# Side-chain replacements in a nanobody against a DUF5329 protein

The target, a DUF5329 domain-containing protein from Gammaproteobacteria: MQTRRLASALLLAGHVTTTSADVPSAQRHEVEHLLNFIANTTCIITRNGSLHNGPEALSHIKRKYAYYREAITSTEEFIERSASKSTLSGEAYTVRCADRAVIATREWLLYELGEYRDKGTDKSSTVNVQ

The starting nanobody: QVQLVESGGGLVQAGGSLRLSCAVSGRTDSIIAFGWFRQAPGKEREFVATINRKGSVALYADSVKGRFTISRDTAKNMVFLQMNSLKIEDTALYYCAVRTTYVSDLWPDAPVYDYWGQGTQVTVSS

A model of the two together, with the target as the first chain:
């Protein structure tokens, strides 16, 4: 008799895997943050040897996001599939900012995600205190 | 107001290792990220590594990636830079720095860091 309830729970678990549509809803604000971060950057992104500003990089990343959307199950996977390297050449995207350091765009976005998550765990009261 | 004191610099042969320490005190609750920078004679100060407050993610300049590791001891308010496979080109004055504001644009460029240590000298000999 109790096993009937467990079988129903397994079916609900299967339906909850709506990950075929996008990142989990709890992580959508993380993707939105990263897209805004890219859109507003004054750093230069290089893809396959070509230089791009923030808005141009954003446009490209959004096209890849739309293409891979059904396979993306986390913010980290969004970064990996949409913003890390050329699908065709395998060449990593890189970013250069004012101090002339060059880093992989993947690492740049993972670091920004880490700082963003730190802010979320501090809650708004900590951010409002001088 | 945050105070930073670096230590662990010195003379080391190429291929050797050295570990830098940074003791952090003062208003540590306002710190968002830690960084290591370096300045060789006659060169601009350059980014080496950064780590977020919780120590869960780090970022490295390409010139040190795979050789240097930034880490934190959160309980003791310490930041470390483990430097392996040292090269003559790593000779510089190394600075610990902190950032107390979130930046929306520039990744760890020196001007966005608010508080700096006095530096510790690393000299790599052949």
């Amino acid at each position: 008799m109790q096993t009937r309830r467990l079988a129903s729970a397994l079916l609900l678990a299967g339906h909850v895997t709506t990950t075929s549509a996008d990142v989990p809803s709890a992580q959508r604000h993380e993707v939105e943050h990263l897209l805004n971060f890219i859109a507003n950057t004054t750093c230069i992104i290089t893809r396959n040897g070509s230089l791009h500003n923030g808005p141009e990089a954003l446009s490209h990343i959004k096209r890849k996001y739309a293409y891979y959307r059904e396979a993306i199950t986390s913010t980290e996977e969004f970064i990996e599939r949409s913003a890390s390297k050329s699908t065709l050449s395998g060449e990593a995207y890189t970013v250069r900012c004012a101090d002339r350091a060059v880093i992989a765009t993947r690492e740049w976005l993972l670091y920004e995600l880490g700082e963003y998550r730190d802010k979320g765990t501090d809650k708004s009261s900590t951010v409002n205190v001088q | 107001q945050v105070q930073l004191v670096e230590s662990g610099g010195g003379l080391v042969q190429a291929g050797g290792s050295l570990r830098l320490s940074c003791a952090v005190s003062g208003r540590t609750d306002s710190i968002i990220a830690f960084g290591w920078f370096r300045q060789a004679p006659g060169k601009e100060r350059e980014f080496v590594a950064t780590i977020n407050r919780k120590g869960s993610v780090a970022l490295y300049a390409d010139s040190v990636k795979g050789r240097f590791t930034i880490s934190r001891d959160t309980a003791k308010n310490m930041v470390f830079l483990q430097m392996n496979s040292l090269k003559i080109e790593d000779t510089a004055l190394y600075y610990c720095a902190v950032r107390t504001t979130y930046v929306s644009d520039l990744w760890p460029d020196a001007p966005v860091y608010d508080y700096w240590g006095q530096g510790t000298q690393v000299t790599v000999s052949s």

The site comprised a helical face carrying the target's Glu107, Tyr111, Glu115 and Asp118, and neighboring loops around Thr41 and Cys97. The binder's CDR2 lay against the helix, while CDR3 reached both helix and loops. Numbering runs sequentially along each chain, without an antibody scheme.

All structures and outcomes were computed, and none was confirmed by experiment. Each mutant was compared with the template, the best design up to that point.

## Arg53→Ala + Trp107→Phe

This mutant was predicted to bind more weakly. In CDR2, Arg53 had packed and hydrogen-bonded against the target's Asp118, which alanine only grazed. In CDR3, Trp107 had covered the target's Cys97, Ala101, Ile103 and Trp108, whereas the smaller phenylalanine reached only Ile103. Either loss could have mattered.

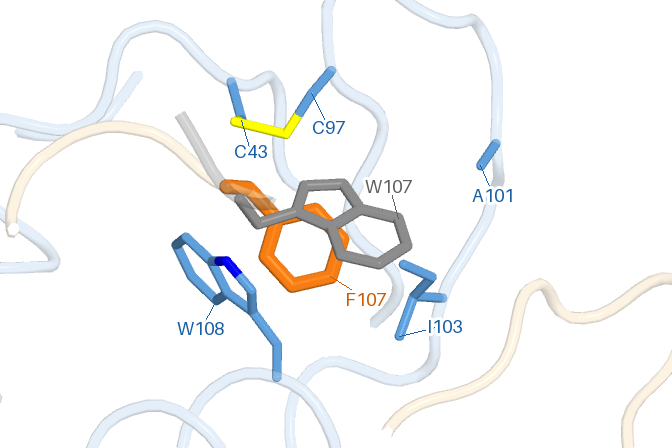
Trp107→Phe, with the old side chain gray, the new one orange, and target residues including Cys97, Ile103 and Trp108 blue. Only one of the repeated predictions is pictured each time, with dashes for its possible hydrogen bonds; the discussion ignores those that don't recur across predictions.

## Arg27→Asn + Arg99→Val

These replacements sharply reduced predicted binding, and the mutant could not be placed reliably on the target. Arg27 in CDR1 had made no lasting contact, but Arg99 in CDR3 had formed a salt bridge with the target's Glu115. Valine cannot pair with a carboxylate, making position 99 the likelier cause.

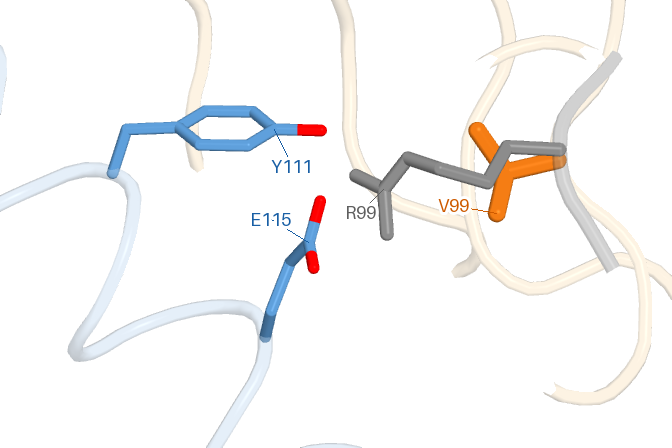
Arg99→Val laid onto the earlier pose, beside the target's Tyr111 and Glu115.

## Lys54→Ser + Leu106→Tyr

Swapping these in gave a stronger predicted binder, which became the template. Ser54 gave up the lysine's contact with the target's Thr121 but hydrogen-bonded to Asp118. Leu106 had merely brushed the target's Thr42, whereas tyrosine packed against Phe37 and Tyr111 and made a backbone hydrogen bond to Trp108. A short hydroxyl beside a carboxylate and a ring among aromatics could both have helped.

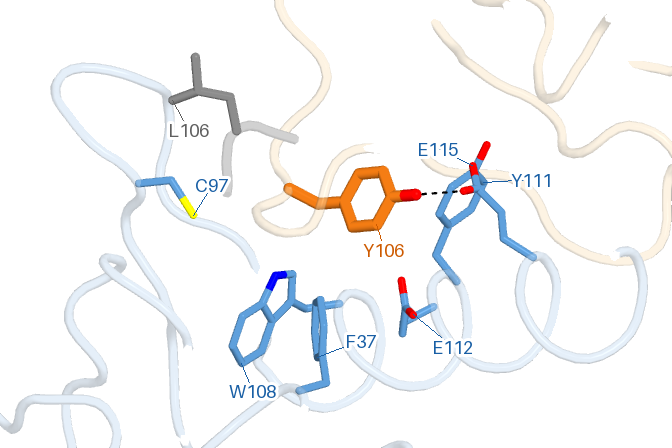
Leu106→Tyr near the target's Phe37, Trp108 and Tyr111, with the old binder laid onto the new pose.

## Asp105→Ile + Pro108→Asp

Modelled binding deteriorated. The binder's Asp105 had hydrogen-bonded to the target's Thr41 and Thr42, while isoleucine lay against Cys43 and Cys97. Pro108 had no stable partner, and aspartate there formed a salt bridge with the target's Arg100. The pose shifted, pulling the binder's Tyr106 off Tyr111 and Trp108. The new charge pair apparently did not cover these losses.

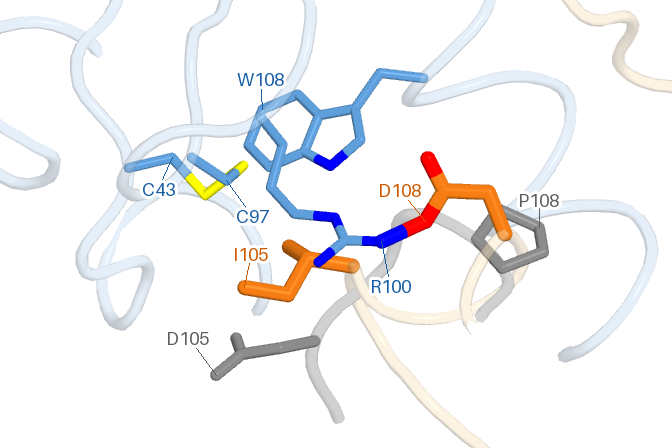
Asp105→Ile + Pro108→Asp near the target's Cys43, Cys97 and Arg100, with the old binder laid onto the new pose.

## Leu59→Lys + Tyr102→Glu

This mutant was expected to engage the target far less tightly, and no dependable pose emerged. Leu59 in CDR2 had rested on the target's Glu107 and Tyr111, and Tyr102 in CDR3 had packed and hydrogen-bonded against Glu112. Putting charge at a packing position, or a carboxylate beside the target's glutamates, might explain the result.

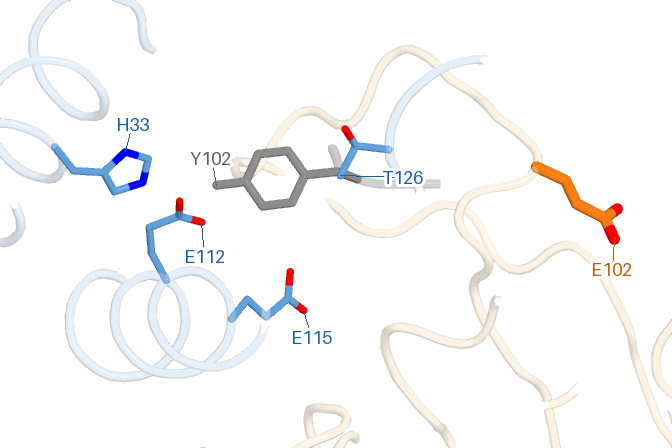
Tyr102→Glu laid onto the earlier pose, near the target's Glu112 and Glu115.

## Arg53→Trp + Trp107→Tyr

Predicted affinity was flat, so the template stood. Trp53 lost the salt bridge that arginine made in the template with the target's Asp122, but kept a backbone hydrogen bond to Asp118 and leaned on Lys123. Tyr107 still touched the target's Arg100, trading Ala101 and Ile103 for Cys97 and Ala98. The new packing may have offset what was lost.

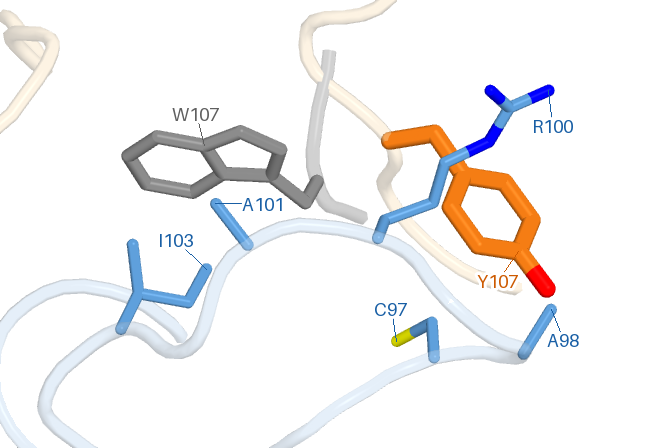
Trp107→Tyr among the target's Cys97, Ala98, Arg100 and Ile103.

## Thr100→Ser + Asp105→Ser

The pair reduced computed binding. Neither residue at binder position 100 held a contact. Ser105 lost the aspartate's hydrogen bonds to the target's Thr41 and Thr42 and found no substitute, and the pose moved. Serine was probably too short to anchor this part of CDR3.

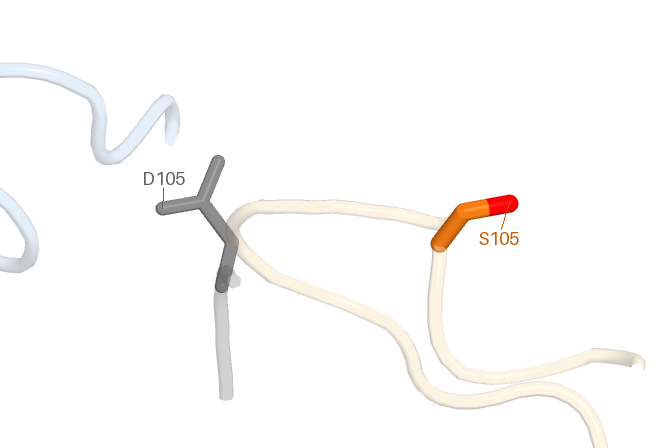
Asp105→Ser with the old binder laid onto the new pose and no target residue close enough to draw.

## Leu59→Ile + Asp105→His

These replacements left a weaker predicted binder. Ile59 kept the target's Tyr111 but let go of Glu107. His105 only skimmed Thr41, Thr42 and the nearby cysteines, without the aspartate's hydrogen bonds, and the binder's Tyr106 lost its backbone bond to Trp108. The bulkier ring may have fitted poorly, though the two effects were not separated.

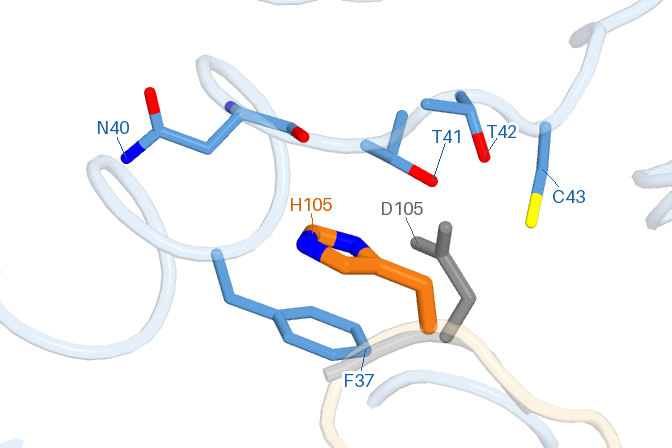
Asp105→His beside the target's Thr41, Thr42 and Cys43.

## Asp105→Asn + Pro108→Asp

Modelled binding improved, and this mutant became the template. Asn105 left the threonines to pack against the target's Cys43, Cys97 and Trp108, hydrogen-bonding to Trp108 and, through its backbone, to Arg100. The binder's Asp108 again paired with Arg100. As before, Tyr106 left Tyr111 and Trp108 for Arg100, while the binder's Arg99 gained a hydrogen bond to Tyr111.

The earlier Ile105 + Asp108 mutant differed only at position 105, so asparagine was clearly preferred to isoleucine, probably because an amide can hydrogen-bond as well as pack. The contribution of Asp108 was not isolated.

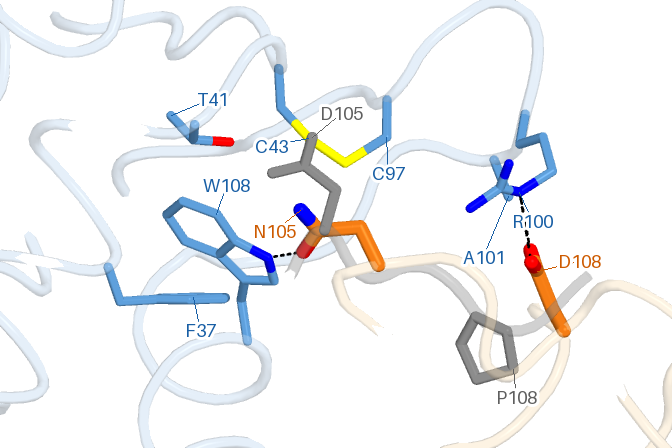
Asp105→Asn + Pro108→Asp near the target's Cys43, Cys97, Arg100 and Trp108.

## Val103→Asn + Asn105→Ile

This mutant was predicted to bind much less tightly than the new template. Binder position 103 made no steady contact with either side chain. Ile105 lost the hydrogen bonds to the target's Trp108 and Arg100 and scarcely reached the cysteines, while the binder's Trp107 came off Tyr111. This again suggested a need for polar anchoring at 105.

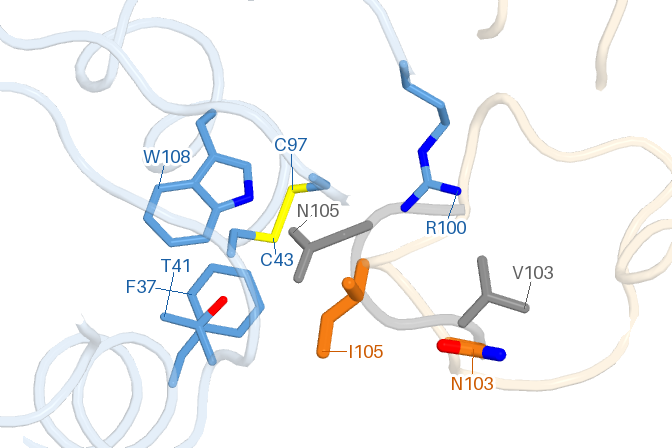
Val103→Asn + Asn105→Ile, with the target's Cys43, Cys97, Arg100 and Trp108.

## Arg99→Lys + Tyr102→Ile

Predicted affinity fell steeply. Lys99 preserved the salt bridge to the target's Glu115 but not the hydrogen bond to Tyr111. Ile102 retained the tyrosine's packing on Lys119 but lost that on Glu115. Charge and hydrophobic bulk evidently did not suffice, perhaps because the broad guanidinium and ring could each serve several partners.

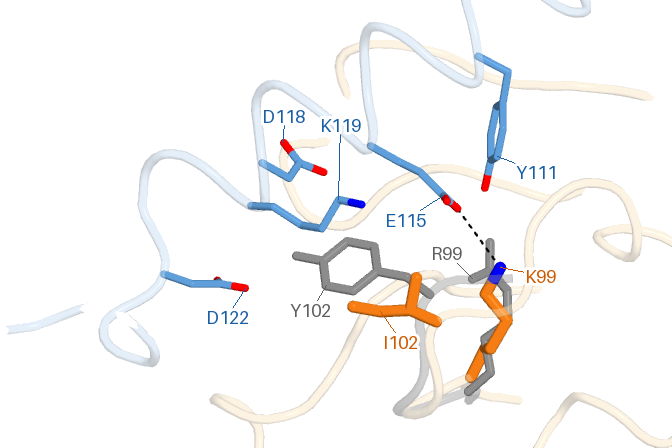
Arg99→Lys + Tyr102→Ile facing the target's Tyr111, Glu115 and Lys119.

## Trp107→Phe + Asp109→Leu

This pair did essentially nothing to computed binding and was not kept. Phe107 held the target's Ile103 but lost Tyr111. Leu109 packed against the target's Arg100, where aspartate had made no regular contact. Either the changes cancelled or the smaller ring cost little.

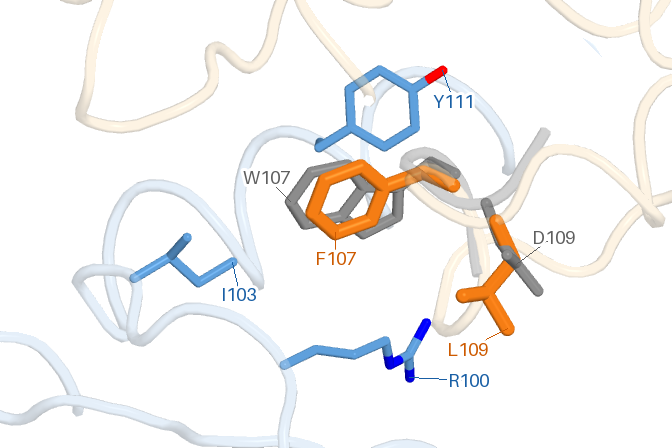
Trp107→Phe + Asp109→Leu near the target's Arg100, Ile103 and Tyr111.

## Phe34→Tyr + Asn105→Ile

The result was a much weaker predicted binder. Position 34 in CDR1 stayed out of contact. Ile105 packed on the target's Cys43 and Cys97 but again lacked the hydrogen bonds to Trp108 and Arg100. A new salt bridge from the binder's Asp109 to Arg100 did not rescue it, and the repeated drop implicated isoleucine.

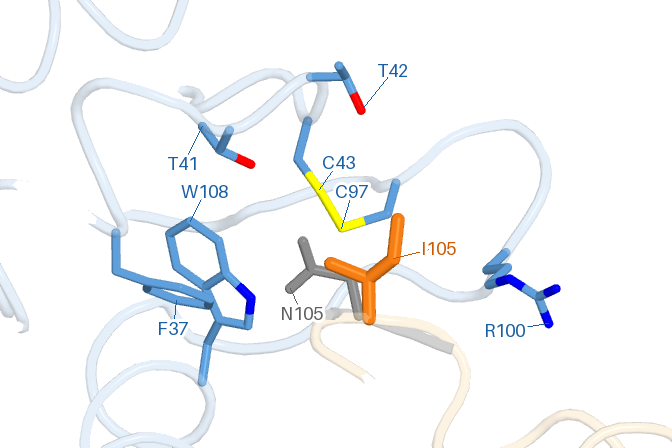
Asn105→Ile beside the target's Cys43, Cys97, Arg100 and Trp108.

## Thr28→His + Arg99→His

Modelled binding worsened. Position 28 in CDR1 had no steady partner before or after. His99, shorter than arginine and mostly neutral, held neither the target's Glu115 nor Tyr111, which probably accounted for the decline.

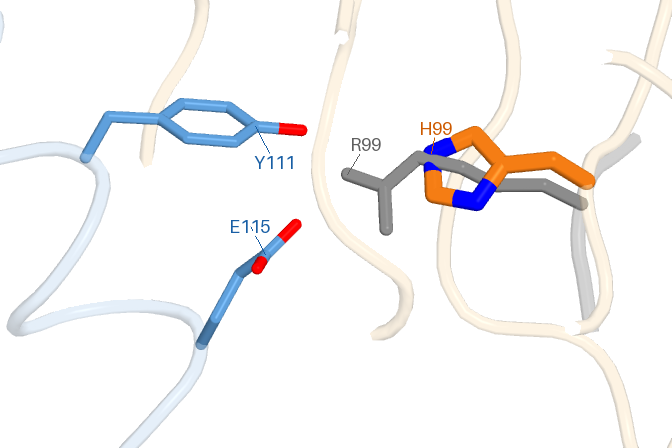
Arg99→His opposite the target's Tyr111 and Glu115.

## Gly26→Ser + Ala58→Tyr

This mutant was expected to bind less tightly. Position 26 in CDR1 remained off the interface, and Tyr58 in CDR2, like alanine, only grazed the target's Tyr111. Elsewhere, the binder's Thr50 gained a hydrogen bond to Tyr111, Arg99 lost its own, and Tyr102 left Glu115. Contacts at the replaced positions did not explain the result.

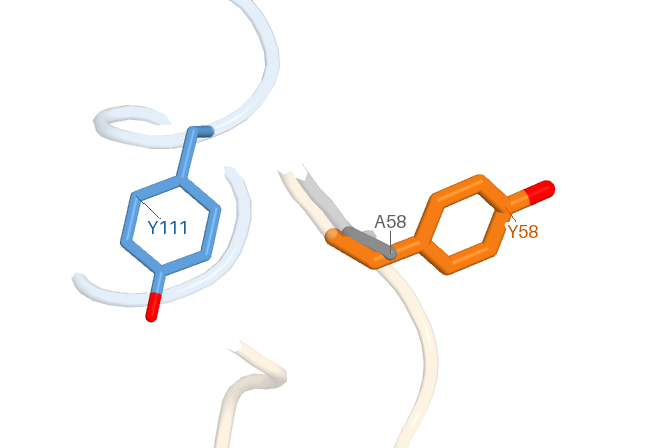
Ala58→Tyr beside the target's Tyr111.

## The final design

The best design carried Lys54→Ser + Asp105→Asn + Leu106→Tyr + Pro108→Asp. It was predicted to bind better than the starting nanobody, with a confidently modelled interface.

Its sequence: QVQLVESGGGLVQAGGSLRLSCAVSGRTDSIIAFGWFRQAPGKEREFVATINRSGSVALYADSVKGRFTISRDTAKNMVFLQMNSLKIEDTALYYCAVRTTYVSNYWDDAPVYDYWGQGTQVTVSS

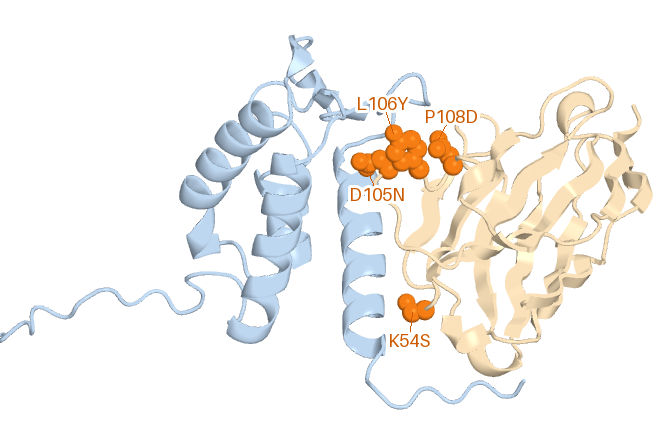
The final complex, with the target pale blue, the binder pale orange and side chains differing from the start as orange spheres.

## What the target wanted

Because replacements came in pairs, most single-position preferences remain inferences. Along the helix, the predictions favored a CDR2 that hydrogen-bonded to the target's Asp118 through Asn52, Arg53 and Ser54, and covered Tyr111 with Thr50, Val57 and Leu59. The binder's framework Lys65 added a salt bridge to Glu107. In CDR3, they favored Arg99 bridging the target's Glu115 and Tyr111, with Tyr102 lying over Glu115 and Lys119.

At the loops, they favored a small amide at binder position 105, packed against the target's cysteines and hydrogen-bonded to Trp108, together with Tyr106 and an acidic Asp108 against Arg100. Position 107 appeared to tolerate different aromatics, although nothing else was tried there.

The predictions argued against isoleucine, serine or histidine at 105, and every mutant that replaced Arg99, Tyr102 or Leu59 fared worse.